# Shaping an antibody against a Fis family regulator

The target is a Fis family transcriptional regulator from Colwelliaceae, or possibly one domain of it.

Target sequence: MRKSDKKIENHIIKVLTQVCQSALEDIDGFEWLTHTVNFEKFPESLKIVCIFDSNIKLANYIKSANNQDLAALITDSLADIGIQLKEPKNQIELDSEENCMLYHAGNWRKRLS

Starting antibody Fv: VH: QVQLVQSGAEVKKPGSSVKVSCKASGGVFDRFVISWVRQAPGQGLEWMGWILPIDGKPNYAQKFQGRVIITADESSNTAYMELNSLKSEDTAVYYCAKLGPMYVSSWYFYFSAKDAIWGQGTMVTVSS VL: DIVLTQTPLSLPVSLGDQASISCRSSQSLDDSDEVSFLHWYLQKPGQSPKLLIYKISKRLSGVPDRFSGSGSGTDFTLKISRVEAEDLGVYFCSQHLINSYVTFGAGTKLELK

Modelled complex:
Amino acid sequence: MRKSDKKIENHIIKVLTQVCQSALEDIDGFEWLTHTVNFEKFPESLKIVCIFDSNIKLANYIKSANNQDLAALITDSLADIGIQLKEPKNQIELDSEENCMLYHAGNWRKRLS
Amino acid sequence: QVQLVQSGAEVKKPGSSVKVSCKASGGVFDRFVISWVRQAPGQGLEWMGWILPIDGKPNYAQKFQGRVIITADESSNTAYMELNSLKSEDTAVYYCAKLGPMYVSSWYFYFSAKDAIWGQGTMVTVSS
Amino acid sequence: DIVLTQTPLSLPVSLGDQASISCRSSQSLDDSDEVSFLHWYLQKPGQSPKLLIYKISKRLSGVPDRFSGSGSGTDFTLKISRVEAEDLGVYFCSQHLINSYVTFGAGTKLELK
């Protein structure tokens, strides 16, 4: 990984750390998030997955009037550091610990691959 | 909630080795980094290194490079720290801990600090 | 490597006093080239360290609001507005350089006069 790629990813980490903290405070059922990126295909390869504790909490979020808050917070926060997501709907995903348990026996490495 | 349970206290002679175990229970062992930190009596905390169990490759503090071996066994959810060529200065409580978010494969995980968990500590006494 | 210097090393107090503990880093933790987080721990005799404050100013759940953290750059402070008996022990600051190393301050012993 080139030095410039490492600097970009460090900025992403700082931004998404703040996003995670805000979501923990403001969004019921939100638990954590994760990102992956391949700098040979950046910014399109940047993928963020936001994890809820249960499918009930995830469904409540999806049905709420505020169901775009995570995507907007992530998109706007990345834009502030000069990163424009090309397809936010495909680059920001929602999931749950319950889904991981149901389909991958709690193994996030398998579920995210 | 994840818990980290360590092996019991040990008394060792100078020149020998010690291997301390750290078993994770109530959570997912392969998704977080295990760090090792020691504390000599009346002294501060000293970071020794870490391992990501799924990766199996440890990272060592420069001070301990060449004397410490950190390993993980995914099948038993247990990490190990072995310290070789023991001296009296190695008398300390040895802790394992989950100290922060890390990469797993190509994914970077953002957890709250409420996931910071320490084992109970293992006293290792080195005396002649 | 980042070195953390705590002052004072010993802080004698009476119950009900205000207490203030300083942590100074050898390098700015606000550097955009590397991601580092500053935390505060309390260790009571015979116990493992317990996280109190993470990311400079965020209290862990269950930590009383008499604890507050502040600072930026190289200078960080932990304050206790009204010391209680349960607050006695050794306080450590730490920095966690992401995917690299962790360092700790030498500790500040908060003890009765």

The site spans a helical stretch from K6 to L24, a strand from E31 to H35, and the helical residues E97, W108, R109 and L112. Antibody residues carry H: or L: for the heavy or light chain, and target residues have no prefix. Numbering is sequential along each chain.

Every structure and binding verdict here is computed from a model, with nothing measured. Each design is built on, and compared with, the best design so far.

## The central loop and the light-chain rim

What happens with H:S106N, H:W107Q and H:Y110H in CDR-H3?

Result: The design comes out far behind in the prediction. Originally, H:S106 hydrogen-bonds to T36, H:W107 covers the strand and L112, and H:Y110 lies between helix and strand. The mutant has no reliable modelled placement, plausibly because smaller, polar side chains replace so much aromatic surface.

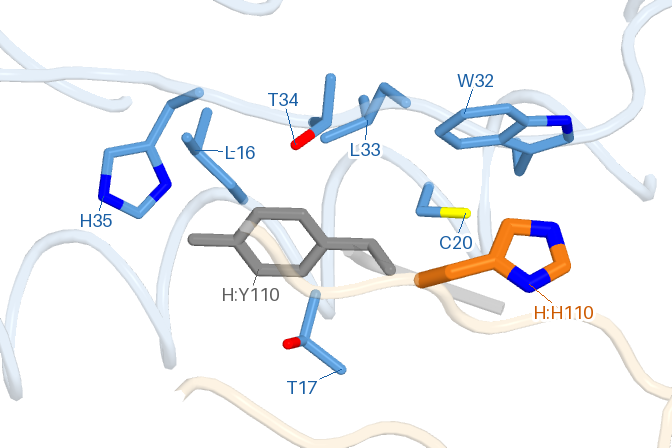
H:Y110H beside L16, T17, C20 and L33 to H35, with the old side chain gray, the new one orange and target residues blue. Here and below, any dashes link polar atoms that lie close in one sampled model; the text follows the consensus of the predictions, so the two can differ.

What do L:L38F in CDR-L1 and L:K58L in CDR-L2 do?

Result: A much stronger binder is expected, and both mutations carry forward. Neither residue at L:38 holds a target contact, while leucine at L:58 rests against Q21 as lysine did. These contacts leave the gain unexplained.

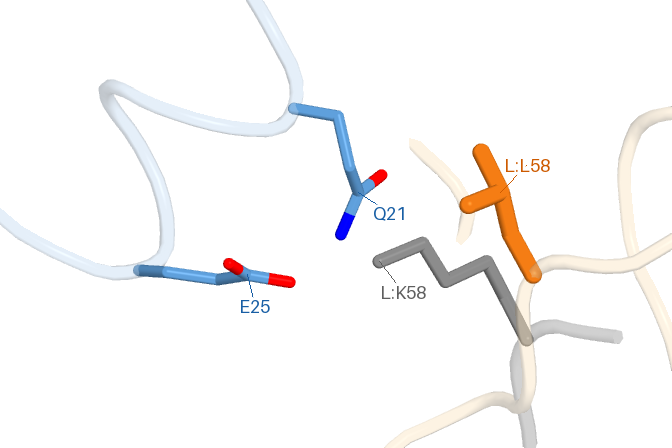
L:K58L with Q21 and E25.

How does H:F109I fare alongside L:E34G?

Result: Binding is less likely, by the model. Isoleucine in CDR-H3 keeps W32 but misses L112, which phenylalanine reached. Glycine in CDR-L1 gives up a salt bridge to K6 and only grazes N10, and the L:D33 bridge to K7 also disappears. Lost packing and lost charge pairing could both contribute.

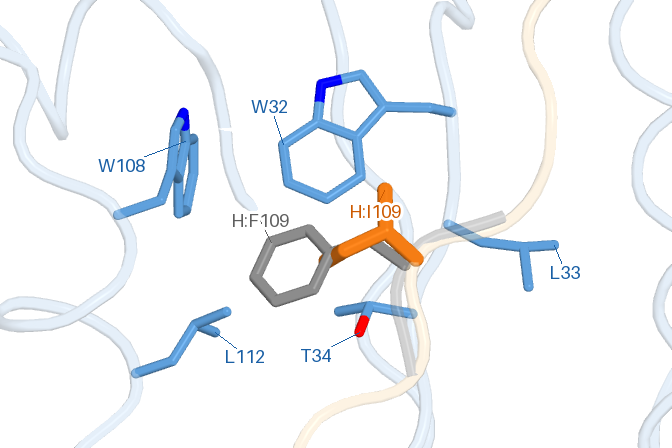
H:F109I with W32, T34 and L112.

What about H:F111Y with L:D33E?

Result: This pair comes out ahead in the prediction and joins the best design so far. Tyrosine brushes C20, L24, E31 and W32, where phenylalanine had no lasting contact. Glutamate trades aspartate's links to K6 and K7 for a backbone hydrogen bond with N10. Elsewhere, H:Y103 gains packing on I13 and a hydrogen bond to T17, which may offset contacts that H:S106 and H:W107 lose along the strand.

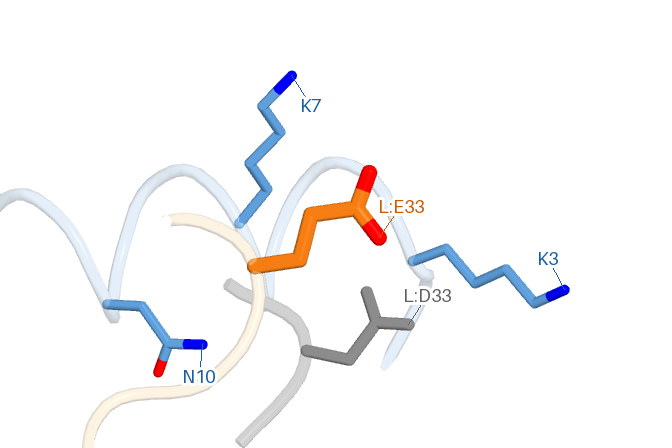
L:D33E with K3, K7 and N10.

## Around the target's strand

What follows from H:W107R and, in CDR-L3, L:N99D?

Result: The design is expected to be a weaker binder. Arginine keeps tryptophan's L112 contact and adds T36 and a hydrogen bond to T34, while L:99 stays clear of the target in either form. Added contacts evidently do not ensure a better prediction.

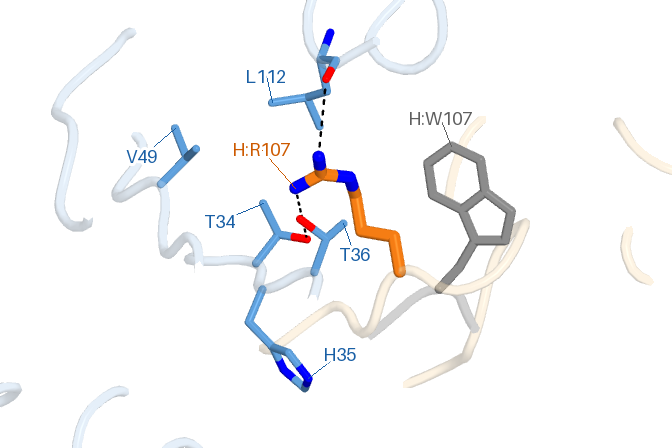
H:W107R with T34, T36 and L112.

And if H:W107R is paired with L:L58K?

Result: It falls behind in the prediction. Arginine lies against T36 and L112, the restored lysine lacks leucine's Q21 contact, and the bond from H:Y103 to T17 goes. Both arginine designs trail, suggesting that a ring suits the hydrophobic L112 better, though neither tests the mutation alone.

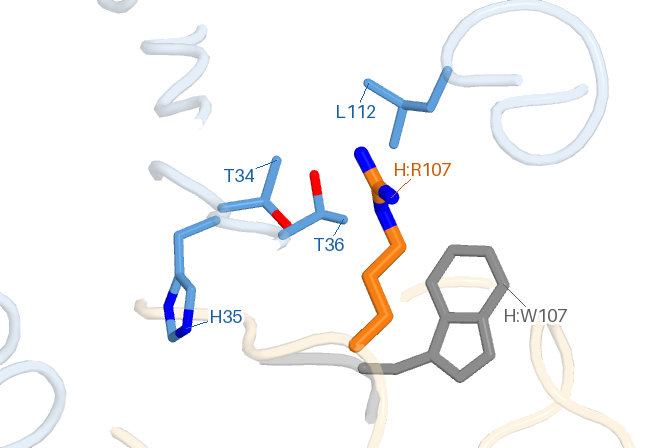
H:W107R with T34, H35, T36 and L112.

What comes of H:Y108W plus H:Y111R?

Result: The model makes binding far less likely. Tryptophan preserves tyrosine's contacts with E9, I13, T34 and H35 and adds a hydrogen bond to E9. Arginine settles on W32 in place of tyrosine's light, broad touch, and H:F109 leaves T34. The contacts offer no clear reason for so large a drop.

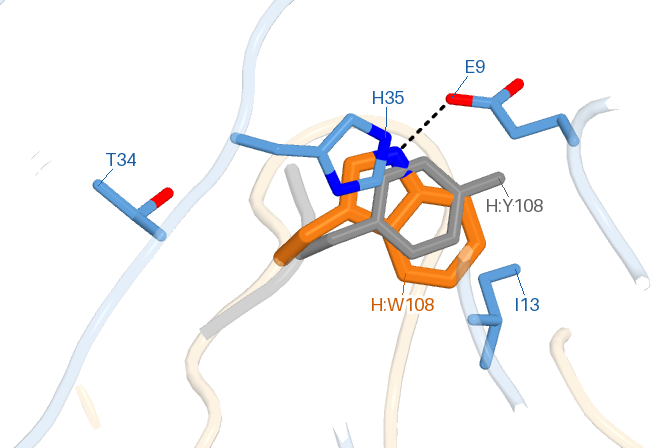
H:Y108W with E9, I13, T34 and H35.

How do H:R31G, H:Y108W and L:K55L perform together?

Result: A much weaker binder is predicted. Glycine in CDR-H1 removes arginine's packing on W32 and salt bridge to E97, a plausible cost. Tryptophan again bonds to E9, and leucine in CDR-L2 keeps T17 and adds Q21. Meanwhile, H:I54 loses the target's W108 and H:Y103 loses its bond to T17.

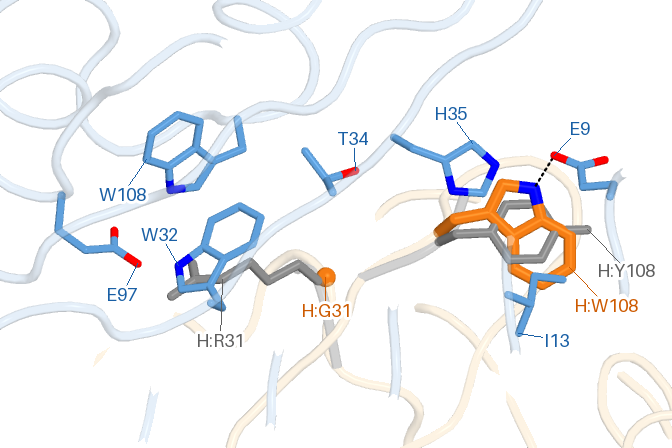
H:Y108W and H:R31G with E9, I13, W32, H35 and E97.

Where do H:P53A and H:Y111W leave the design?

Result: It lands far behind in the prediction. Alanine in CDR-H2 drops proline's faint R109 contact, and tryptophan concentrates on W32. Although L:Y54 gains Q21, H:I54 leaves W108 and H:Y103 leaves I13 and T17. Removing a rigid proline or enlarging the ring may unsettle these loops.

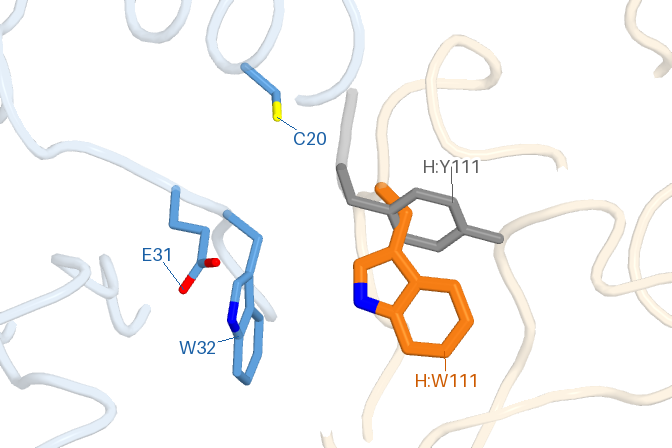
H:Y111W with C20, E31 and W32.

## Along the first helix and across to R109

What is the effect of L:E33R and L:V35Q in CDR-L1?

Result: Binding becomes much less likely, by the model, and the antibody sits in a different pose. Arginine abandons N10 and just grazes D28, while glutamine loses valine's packing on N10 and K14. A positive charge probably suits this lysine-rich helix poorly.

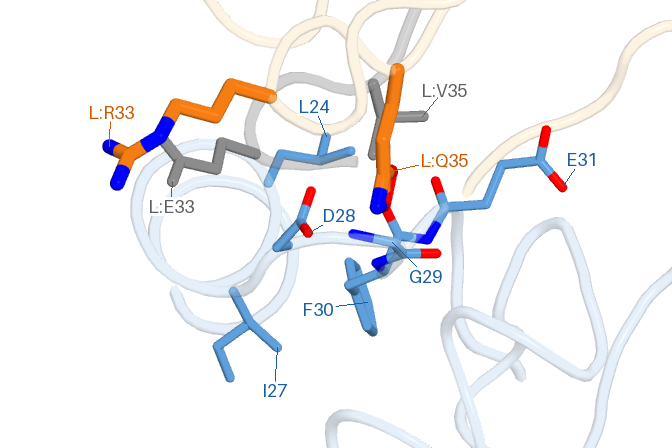
L:E33R and L:V35Q near L24, D28 and E31, with the old binder laid onto the new pose.

What do H:I54A, H:Y103F and L:E33D bring?

Result: This combination is expected to bind far more weakly. Alanine in CDR-H2 scarcely reaches R109, whereas isoleucine packed against W108 and R109 and made a backbone hydrogen bond to the latter. Phenylalanine touches I13 and T17 but has no hydroxyl to bond with T17. Aspartate keeps N10 and regains the K7 salt bridge, apparently too little compensation.

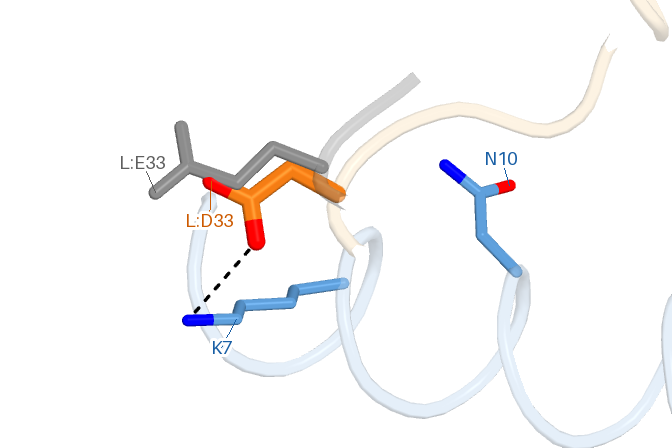
L:E33D with K7 and N10.

What happens with H:I54F, H:Y108V and H:Y111R?

Result: The prediction puts the design well behind. Phenylalanine keeps R109 but exchanges W108 for L112. Valine holds I13 and the strand but loses E9, and arginine again lies on W32. H:S106 and H:W107 recover strand contacts as H:Y110 loses its packing on H35. The cause is hard to assign amid this reshuffling.

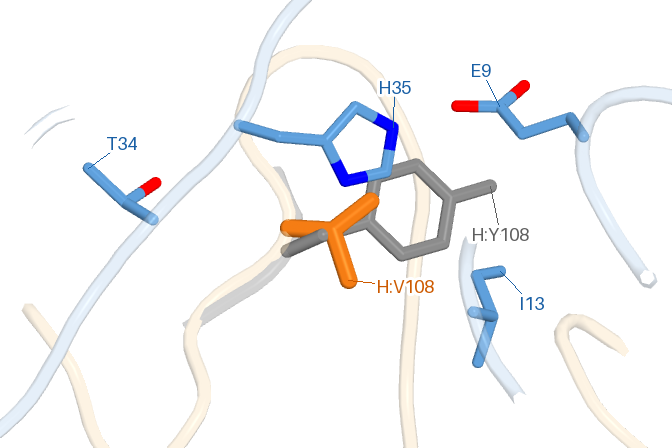
H:Y108V with E9, I13, T34 and H35.

How does the set H:V104S, L:E33D and L:N99D do?

Result: It is more likely to bind, by the model, and becomes the best design so far. L:D33 bridges to K7 while keeping N10, the previously unengaged L:99 now bridges to K6, and L:S32 gains a backbone hydrogen bond to H11. H:104 in CDR-H3 makes no steady contact before or after. Charge pairing is a plausible explanation, although each aspartate also appeared in a design that trailed, so context matters.

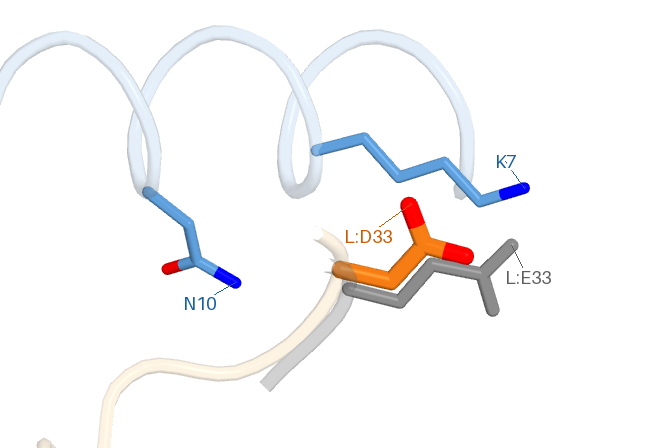
L:E33D with K7 and N10.

What about H:I54A, H:Y108F and L:D33N?

Result: Predicted binding is much weaker, and the pose shifts. Alanine retains only the backbone bond to R109, and neutral asparagine keeps N10 but loses K7. H:F108 moves to W32 and L112, while H:F109 takes its former place by E9, I13 and T34, as if the loop slips by one residue. The H:E74 bridge to R109 and the H:Y103 bond to T17 also break.

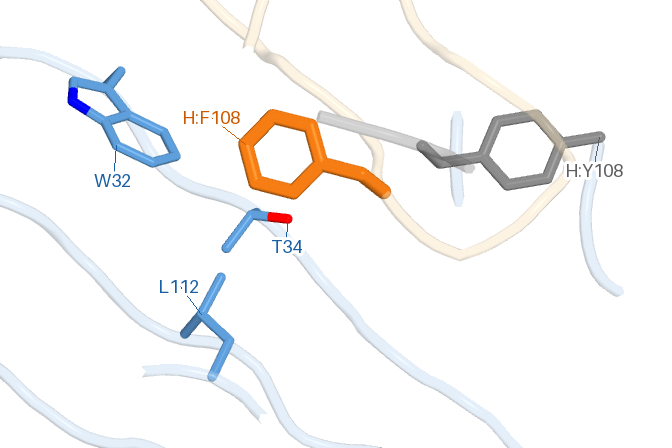
H:Y108F with W32, T34 and L112, with the old binder laid onto the new pose.

What do H:Y108G, H:Y111L and L:D31Y do?

Result: The design comes out far behind in the prediction. Glycine replaces tyrosine's packing with just a backbone bond to H35, leucine loses the light contacts at H:111, and L:Y31 lacks aspartate's backbone bond to K14. H:W107 gains a bond to T34, but those to T17 from H:Y103 and to H11 from L:S32 vanish. Stripping rings from CDR-H3 probably contributes.

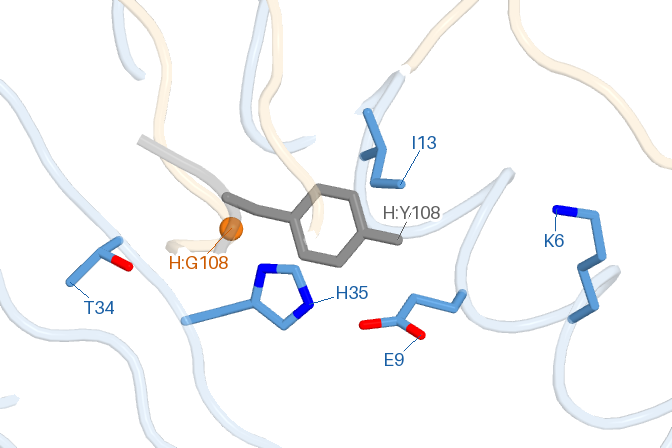
H:Y108G with E9, I13, T34 and H35.

## The whole interface

The best design overall differs from the start by H:V104S, H:F111Y, L:L38F, L:K58L and L:N99D, with L:33 back at aspartate. It is expected to be a much stronger binder than the starting antibody, and its interface is modelled with confidence.

Final sequence: VH: QVQLVQSGAEVKKPGSSVKVSCKASGGVFDRFVISWVRQAPGQGLEWMGWILPIDGKPNYAQKFQGRVIITADESSNTAYMELNSLKSEDTAVYYCAKLGPMYSSSWYFYYSAKDAIWGQGTMVTVSS VL: DIVLTQTPLSLPVSLGDQASISCRSSQSLDDSDEVSFFHWYLQKPGQSPKLLIYKISLRLSGVPDRFSGSGSGTDFTLKISRVEAEDLGVYFCSQHLIDSYVTFGAGTKLELK

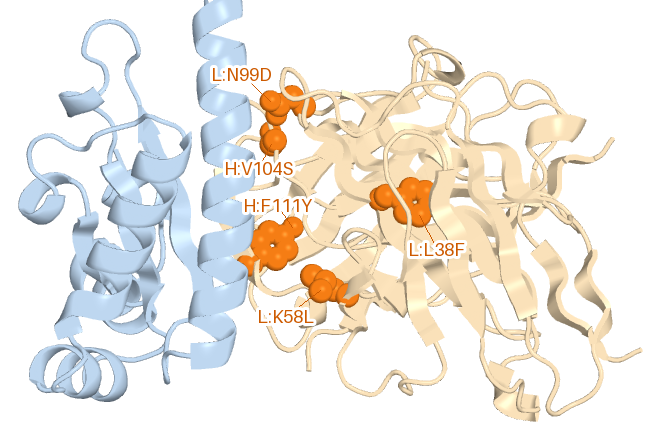
The final complex, with the target pale blue, the binder pale orange and side chains that differ from the start as orange spheres.

What does this target want from a binder? Since every design combines mutations, the preferences at single positions are inferences.

The predictions favor an aromatic CDR-H3: H:Y110 between helix and strand, H:Y108 against E9, I13 and H35, H:F109 on W32 and L112, and H:W107 by R109 and L112. They also favor tyrosine at H:111 and at H:103, where the hydroxyl can bond to T17.

At the edges, they favor acidic L:D33 and L:D99 opposite K7 and K6, with L:D31 and hydrophobic L:V35 by K14. H:I54 supplies packing against W108 and R109, while H:R31 and H:E74 pair with E97 and R109. L:F38 and L:L58 are favored together for reasons the contacts do not reveal.

The predictions argue against shrinking or swapping the CDR-H3 rings, replacing H:I54, stripping H:R31, or placing arginine at H:107, H:111 or L:33.